# Mutating a minibinder against bacterial uracil phosphoribosyltransferase

The target was a bacterial uracil phosphoribosyltransferase.

Target sequence: MSKLNYHLVNHPFITDSLAHLRNKKTKLQKFRRHSNQICQFLFAEAIRGLHFQNCQIETPLTKTTAQKLKEEVVVIPVLRSGLAMLFGAMQLLPKSRVGFVGLERDEQTAKARKYYWKLPTISQNNIVIVTDPMLATGGSAAHVLQELVKEKPKQIRLVCVVAAPEGVKLINKRFPQVEIFTAALDEKLNDKFYIVPGLGDYGDRYFGT

Starting binder sequence: HLSLPQAKIALDFMHMLLKQTIANKKESKGNKKAYYDFYIVEKFLKEQIKELKDEYTDEELEIIKNL

Predicted complex (target, then binder):
Amino acid sequence: MSKLNYHLVNHPFITDSLAHLRNKKTKLQKFRRHSNQICQFLFAEAIRGLHFQNCQIETPLTKTTAQKLKEEVVVIPVLRSGLAMLFGAMQLLPKSRVGFVGLERDEQTAKARKYYWKLPTISQNNIVIVTDPMLATGGSAAHVLQELVKEKPKQIRLVCVVAAPEGVKLINKRFPQVEIFTAALDEKLNDKFYIVPGLGDYGDRYFGT
Amino acid sequence: HLSLPQAKIALDFMHMLLKQTIANKKESKGNKKAYYDFYIVEKFLKEQIKELKDEYTDEELEIIKNL
């Protein structure tokens, strides 16, 4: 039995926005609006289960004990499309630090190769969120995760808009400690490794290229 | 339309990313793919910052600056 481990993020606004993102007729401004909306919900789910520390606060009426988040978040978009996911979520994570990674396929080995890699300092007190809107083969995500585990963060979470079963399976096998969040698990990859039904090229549709 | 505090958060975040993007673009001159990706991101960020600022009066922008 093939069992995939991932978090399918459900919400009426995710369902509605995803339809607009998939629609080939959706133009630049509307694509951006729905991308920003769906990513707010994806990030809200991706920060669940973080730990709290008690703190003393004073309401207008009285002093009381409340809880604040204990962990600090570092966001690492996979350039360029993963950066699009931050613009919908910046109100949720305004103090997060941002790293930048860029990958391309090495034509000689067919494996992911870094063309850019610049991360903030990562420590055991950090939750790392990697964003890549399209989890296809999982090769790019796996390369990023292989390097990030060396930094020994508290946790790593991968957030995407659509995922293929092939990519989820790869990440589950190689990085079972990494949690995956997605708005959809699509049917498959095609012969050219595009996600089907998918939504096309997320980066081009978001940035207008 | 964002409130003034929400606009502050958005502008601060985008300015931080823009600063990082400009620096990263400069460091990537020897890599055509990296340079292009940062150029596109830089252009996008400048556009978004301008569009957001254009939604507010000069008085409102001064309030935002001091939040």

Every structure and outcome here came from computation, and none was measured in an experiment.

## 1. K33D and F44I

Both mutations fell in the binder's second helix, where Lys33 lay against the target's Glu104 and Tyr115, and Phe44 sat among the target's Arg32, Phe87, Tyr206 and Phe207. When they were introduced into the starting design, predicted binding declined sharply.

The mutant could not be placed reliably on the target. Aspartate may have been repelled by Glu104, and isoleucine lacks a broad ring to lay against aromatic neighbors, but the two effects could not be separated. Neither mutation was kept.

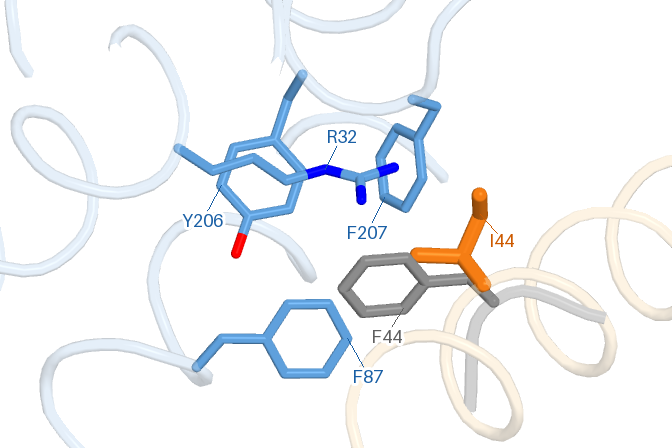
F44I is shown with the target's Arg32, Phe87, Tyr206 and Phe207, with the old side chain in gray, the new one in orange and target residues in blue. Here and below, any dashes link polar atoms that lie close in one sampled model; the text counts only contacts that most of the models share.

## 2. N31D and F44Y

The binder's Asn31, in the loop between its helices, formed a hydrogen bond to the backbone of the target's Tyr115, while Phe44 occupied its largely aromatic site. Predicted binding with N31D and F44Y worsened greatly.

Again, no trustworthy complex emerged. Aspartate cannot donate a hydrogen bond as asparagine can, and tyrosine's hydroxyl is costly to bury without a partner. Either could have been responsible, and both were dropped.

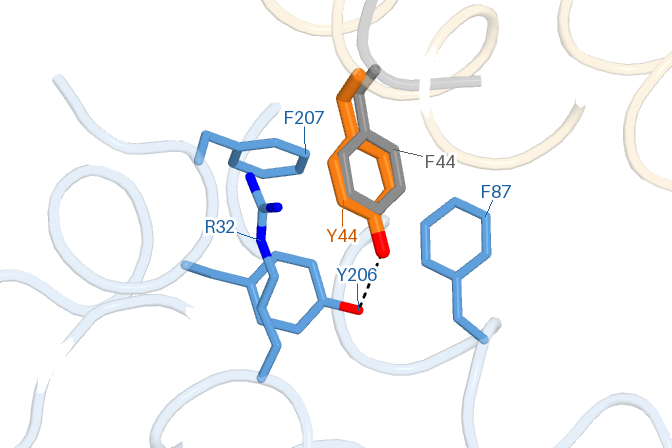
F44Y is shown with the target's Arg32, Phe87, Tyr206 and Phe207.

## 3. N24D and L45V

Asn24, in the binder's first helix, rested against the target's Tyr116 and hydrogen-bonded to it. Leu45, in the second, touched the target's Phe87. With N24D and L45V, the predicted affinity for the target fell.

Asp24 preserved the Tyr116 interactions and added a salt bridge to the target's Lys118, but the shorter Val45 had no consistent contact with the target. Lost hydrophobic packing may have outweighed the new charge pair, although neither mutation was tested alone. The starting design remained the best so far.

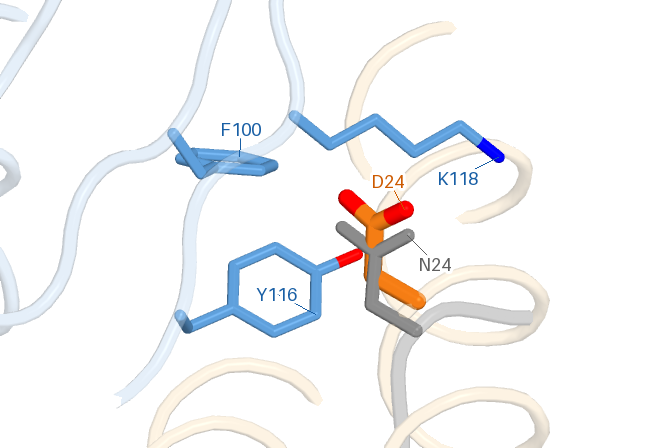
N24D is shown with the target's Phe100, Tyr116 and Lys118.

## 4. L17I

The binder's Leu17, midway along the first helix, touched the target's Phe87 and Val98. When L17I was introduced, predicted binding improved.

Ile17 had the same partners, while the binder's Ile9 gained contact with the target's Pro94, and its Phe13 with Phe87. Isoleucine is as large as leucine but branches closer to the backbone, which may have let the helix settle more snugly against this hydrophobic surface. L17I was carried forward.

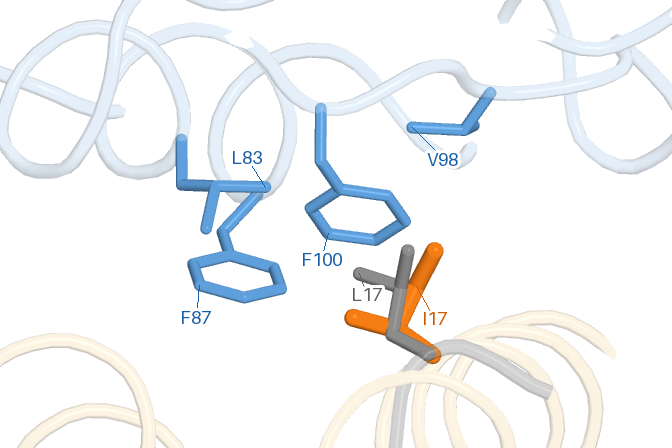
L17I is shown with the target's Leu83, Phe87, Val98 and Phe100.

## 5. E27F and A34G

Glu27, late in the binder's first helix, formed a salt bridge with the target's Lys118. Ala34, early in the second, nestled against the target's Tyr115 and Tyr116. Predicted binding with E27F and A34G was much weaker.

The mutant had no dependable position on the target. Phenylalanine cannot form the salt bridge, while glycine removes a methyl group and tends to loosen helices. One or both changes could have done the damage, and the pair was discarded.

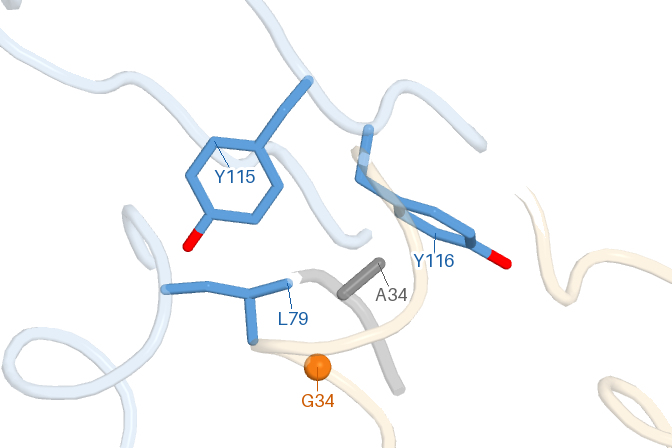
A34G, overlaid on the earlier design's pose, is shown with the target's Leu79, Tyr115 and Tyr116.

## 6. V41P and F44W

These positions lay about a turn apart in the binder's second helix. Val41 touched the target's Leu83 and Phe207, and Phe44 shared Phe207 while also meeting Arg32, Phe87 and Tyr206. With V41P and F44W, predicted affinity fell steeply.

No binding arrangement could be assigned with confidence. Proline lacks the backbone amide hydrogen that a helix needs and may have distorted this one, while tryptophan may have crowded its site. This mutant could not distinguish those possibilities, and it was set aside.

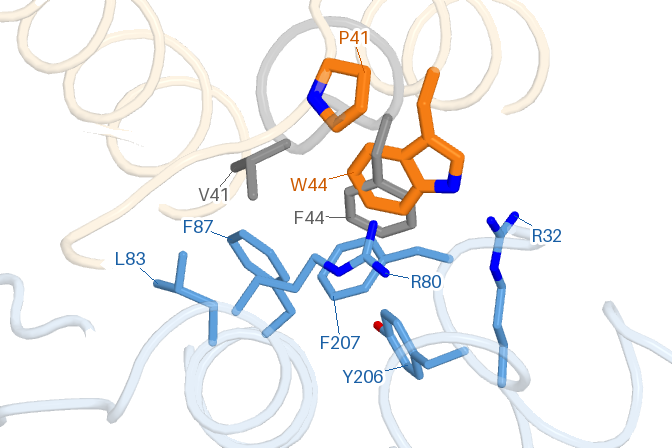
F44W and V41P, overlaid on the earlier design's pose, are shown with the target's Arg32, Arg80, Leu83, Phe87, Tyr206 and Phe207.

## 7. M14Y

Met14, in the binder's first helix, lay against the target's Met90. When M14Y was introduced into the best design so far, modelled binding improved.

Tyr14 kept that contact and also reached the target's Phe87, which the binder's Ile17 no longer touched. The binder's Lys-free amino-terminal turns also drew closer, with Gln6 now resting against the target's Gln91. A broad, rigid ring probably covered the hydrophobic patch better than flexible methionine had. M14Y was kept alongside L17I.

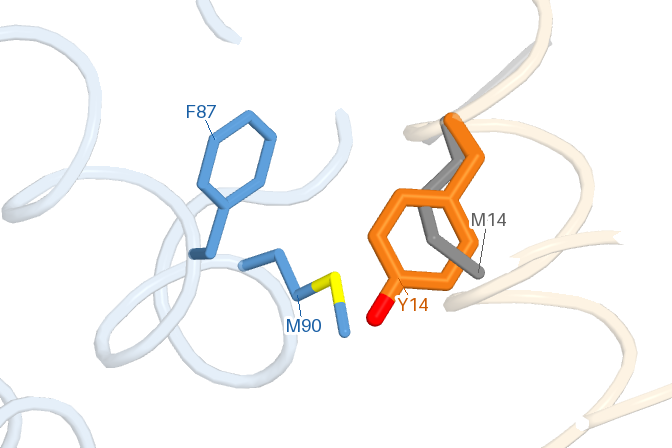
M14Y is shown with the target's Phe87 and Met90.

## 8. F44W

This time the binder's Phe44 was changed alone, at its site among the target's Arg32, Phe87, Tyr206 and Phe207. Predicted binding with F44W worsened.

Trp44 touched the same residues, but the binder's Glu47 lost its salt bridge to the target's Arg32. The larger ring may have disturbed a site already well filled by phenylalanine, so Phe44 stayed. The milder loss than in mutant 6 suggested that proline had added to the harm there, although the backgrounds also differed at position 14.

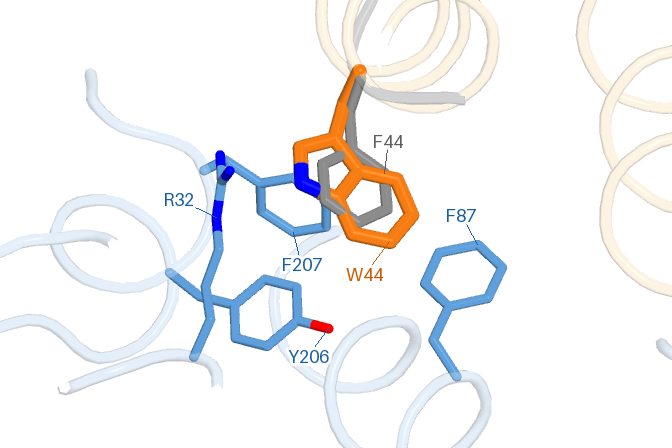
F44W is shown with the target's Arg32, Phe87, Tyr206 and Phe207.

## 9. Q20F

Gln20, in the binder's first helix, touched the target's Phe100 and in the starting design had also hydrogen-bonded to the backbone of Val98. With Q20F, the computed affinity dropped a long way.

Phe20 met both Val98 and Phe100, but farther up the helix the binder's Gln6 and Ile9 lost their hold on the target's Gln91. The bulky ring, unable to hydrogen-bond to the target's backbone, may have levered the helix out of place. Gln20 was retained.

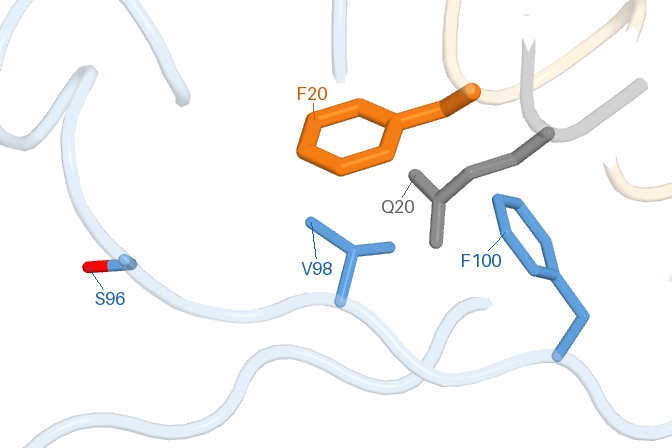
Q20F is shown with the target's Ser96, Val98 and Phe100.

## 10. Q6K and M16R

In the binder's first helix, Gln6 lay against the target's Gln91 and shared a backbone hydrogen bond with it, while Met16 only grazed the target's Ser96 and Val98. When Q6K and M16R were introduced, predicted binding improved.

Lys6 kept the hydrogen bond but not the packing. Arg16 formed hydrogen bonds to the backbone of the target's Pro94 and Ser96, and contact with the target's Phe87 passed from the binder's Tyr14 back to Ile17. Arginine's long reach and hydrogen bond donors suit a loop's exposed carbonyls, which offered a plausible explanation, but neither mutation was isolated. Both were carried forward.

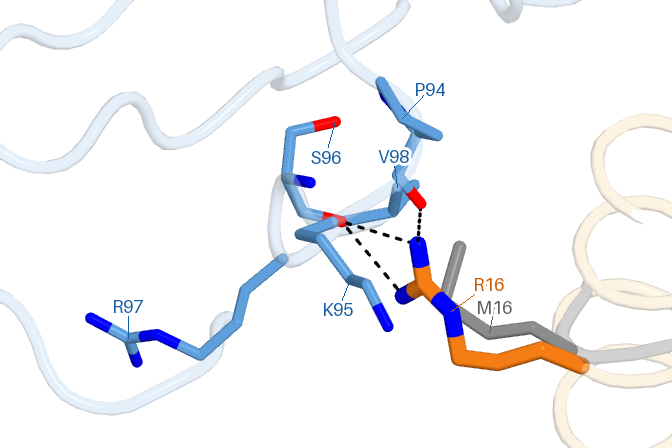
M16R is shown with the target's Pro94, Lys95, Ser96, Arg97 and Val98.

## 11. F38Q

Phe38, in the binder's second helix, fitted among the target's Leu79, Phe100 and Tyr116. Predicted binding with F38Q weakened.

Gln38 only brushed Leu79 and Tyr116. The binder's Gln20, Asn24 and Asn31 also lost hydrogen bonds to the target's Val98, Lys118 and Tyr115, respectively. The nonpolar ring had probably both filled this site and steadied the polar contacts around it. The mutation was not adopted.

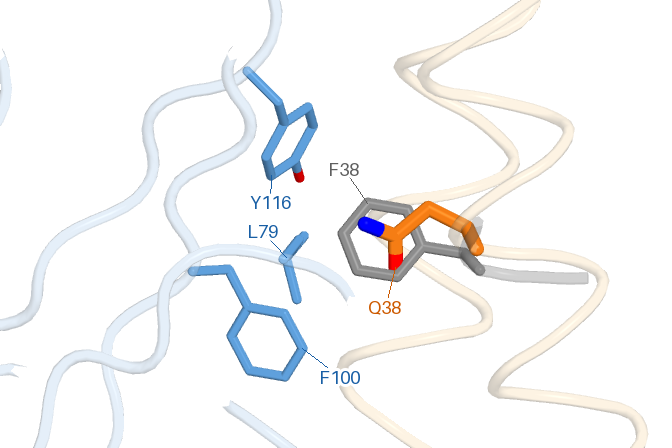
F38Q is shown with the target's Leu79, Phe100 and Tyr116.

## 12. I40P

The binder's Ile40, in the middle of the second helix, touched the target's Arg80, Phe207 and Thr209. With I40P, the predicted affinity fell.

Pro40 reached only Thr209, and the binder's Asp37 lost its salt bridge to Arg80. Proline likely offered too little hydrophobic surface while also straining the helix that positioned Asp37. Ile40 stayed.

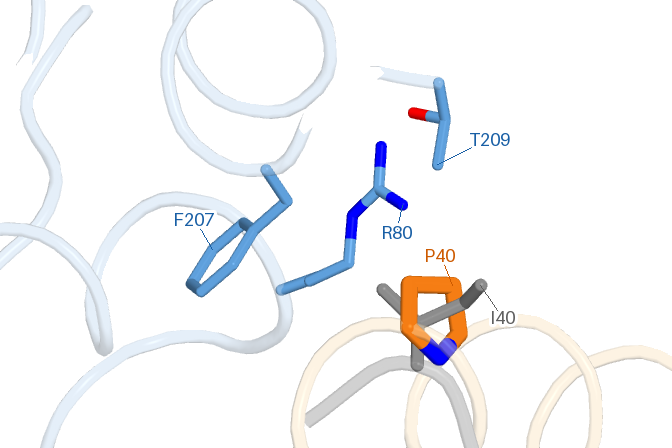
I40P is shown with the target's Arg80, Phe207 and Thr209.

## 13. A34Y

The binder's Ala34 presented its methyl group to the target's Tyr115 and Tyr116. When A34Y was introduced into the best design so far, predicted binding declined.

Tyr34 added contacts with the target's Leu79 and Gly102, and hydrogen bonds to the backbone of Gly102 and Lys114. However, the binder's Asn31 and Lys33 came away from Tyr115, and its Asn24 lost the bond to Lys118. The large side chain seemed to gain its contacts by displacing its neighbors, and it was not kept.

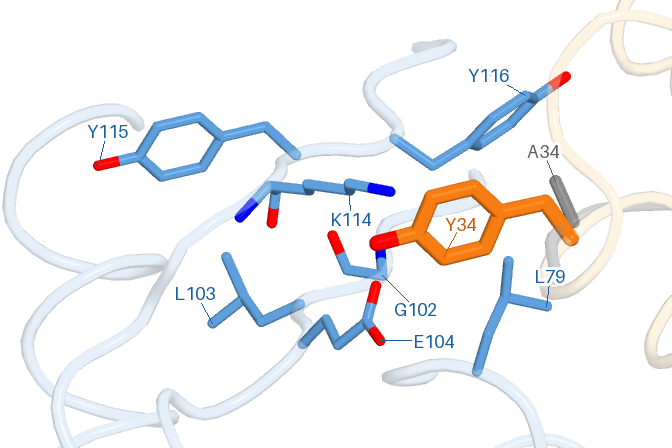
A34Y is shown with the target's Leu79, Gly102, Leu103, Glu104, Lys114, Tyr115 and Tyr116.

## 14. F38Y

This mutation added a hydroxyl to the binder's Phe38, whose ring lay among the target's Leu79, Phe100 and Tyr116. Modelled binding with F38Y worsened.

Tyr38 had the same partners, and the only contact lost was the hydrogen bond from the binder's Asn24 to the target's Lys118. The contacts alone hardly explained the decline. Together with F38Q, the result suggested that this site disfavored polar groups, and Phe38 remained.

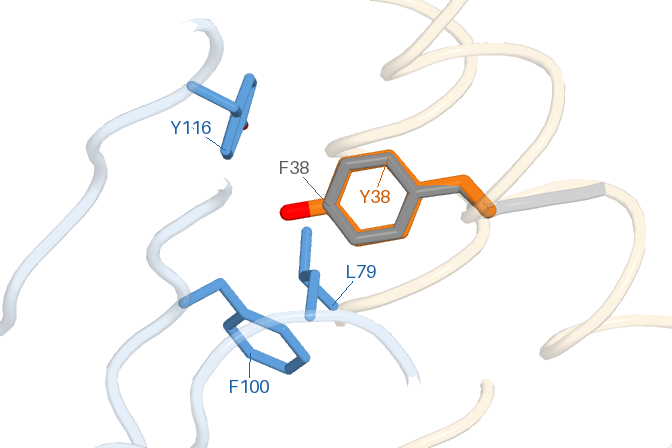
F38Y is shown with the target's Leu79, Phe100 and Tyr116.

## 15. N24L

The binder's Asn24 rested against the target's Tyr116 and hydrogen-bonded to both Tyr116 and Lys118. With N24L, the predicted affinity fell.

Leu24 touched the target's Phe100 and Tyr116 but could form neither hydrogen bond, and the binder's Gln20 lost its bond to the backbone of Val98. The extra hydrophobic contact apparently did not repay those losses, so Asn24 was retained.

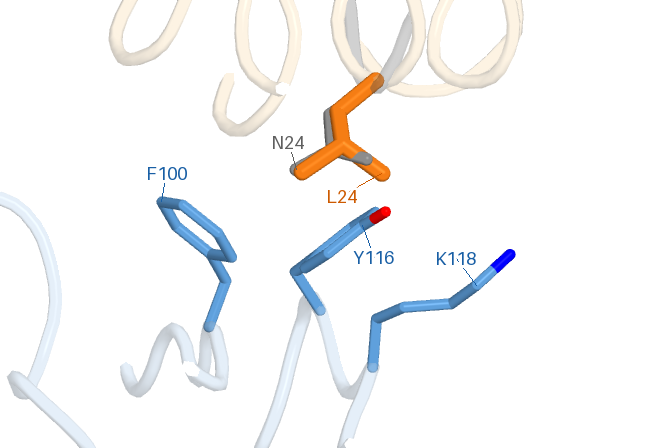
N24L is shown with the target's Phe100, Tyr116 and Lys118.

## The final design and what the predictions favored

The best design overall was mutant 10, carrying Q6K, M14Y, M16R and L17I, all in the first helix. It was predicted to bind far better than the starting design, and its interface was modelled with confidence.

Final binder sequence: HLSLPKAKIALDFYHRILKQTIANKKESKGNKKAYYDFYIVEKFLKEQIKELKDEYTDEELEIIKNL

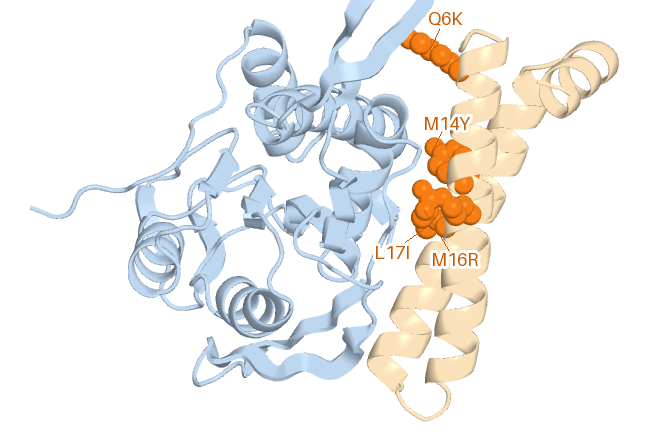
The whole final complex is shown with the target in pale blue, the binder in pale orange and the side chains that differ from the start as orange spheres.

Along the binder's first helix, the predictions favored hydrophobic cover for the target's Phe87, Met90 and Val98, supplied by Phe13, Tyr14 and Ile17. Beside that patch, they favored hydrogen bonds to the target's backbone from Gln20 and probably Arg16, whose benefit was seen only together with Lys6. A small polar side chain at binder position 24 suited the target's Tyr116 and Lys118.

Along the second helix, they favored phenylalanine at position 38, against the target's Leu79, Phe100 and Tyr116, and at position 44, against its Arg32, Phe87, Tyr206 and Phe207. Small Ala34 and hydrophobic Ile40 also beat their replacements. The binder's Glu27, Asn31, Lys33, Val41 and Leu45 were changed only in pairs, so the case for each was weaker. Its Asp37, paired with the target's Arg80, went untested.

The predictions argued against proline within the second helix, polar groups at position 38, bulky rings at positions 20 and 34, and a larger ring at position 44. New contacts tended not to help when they came at the expense of the surrounding hydrogen bonds.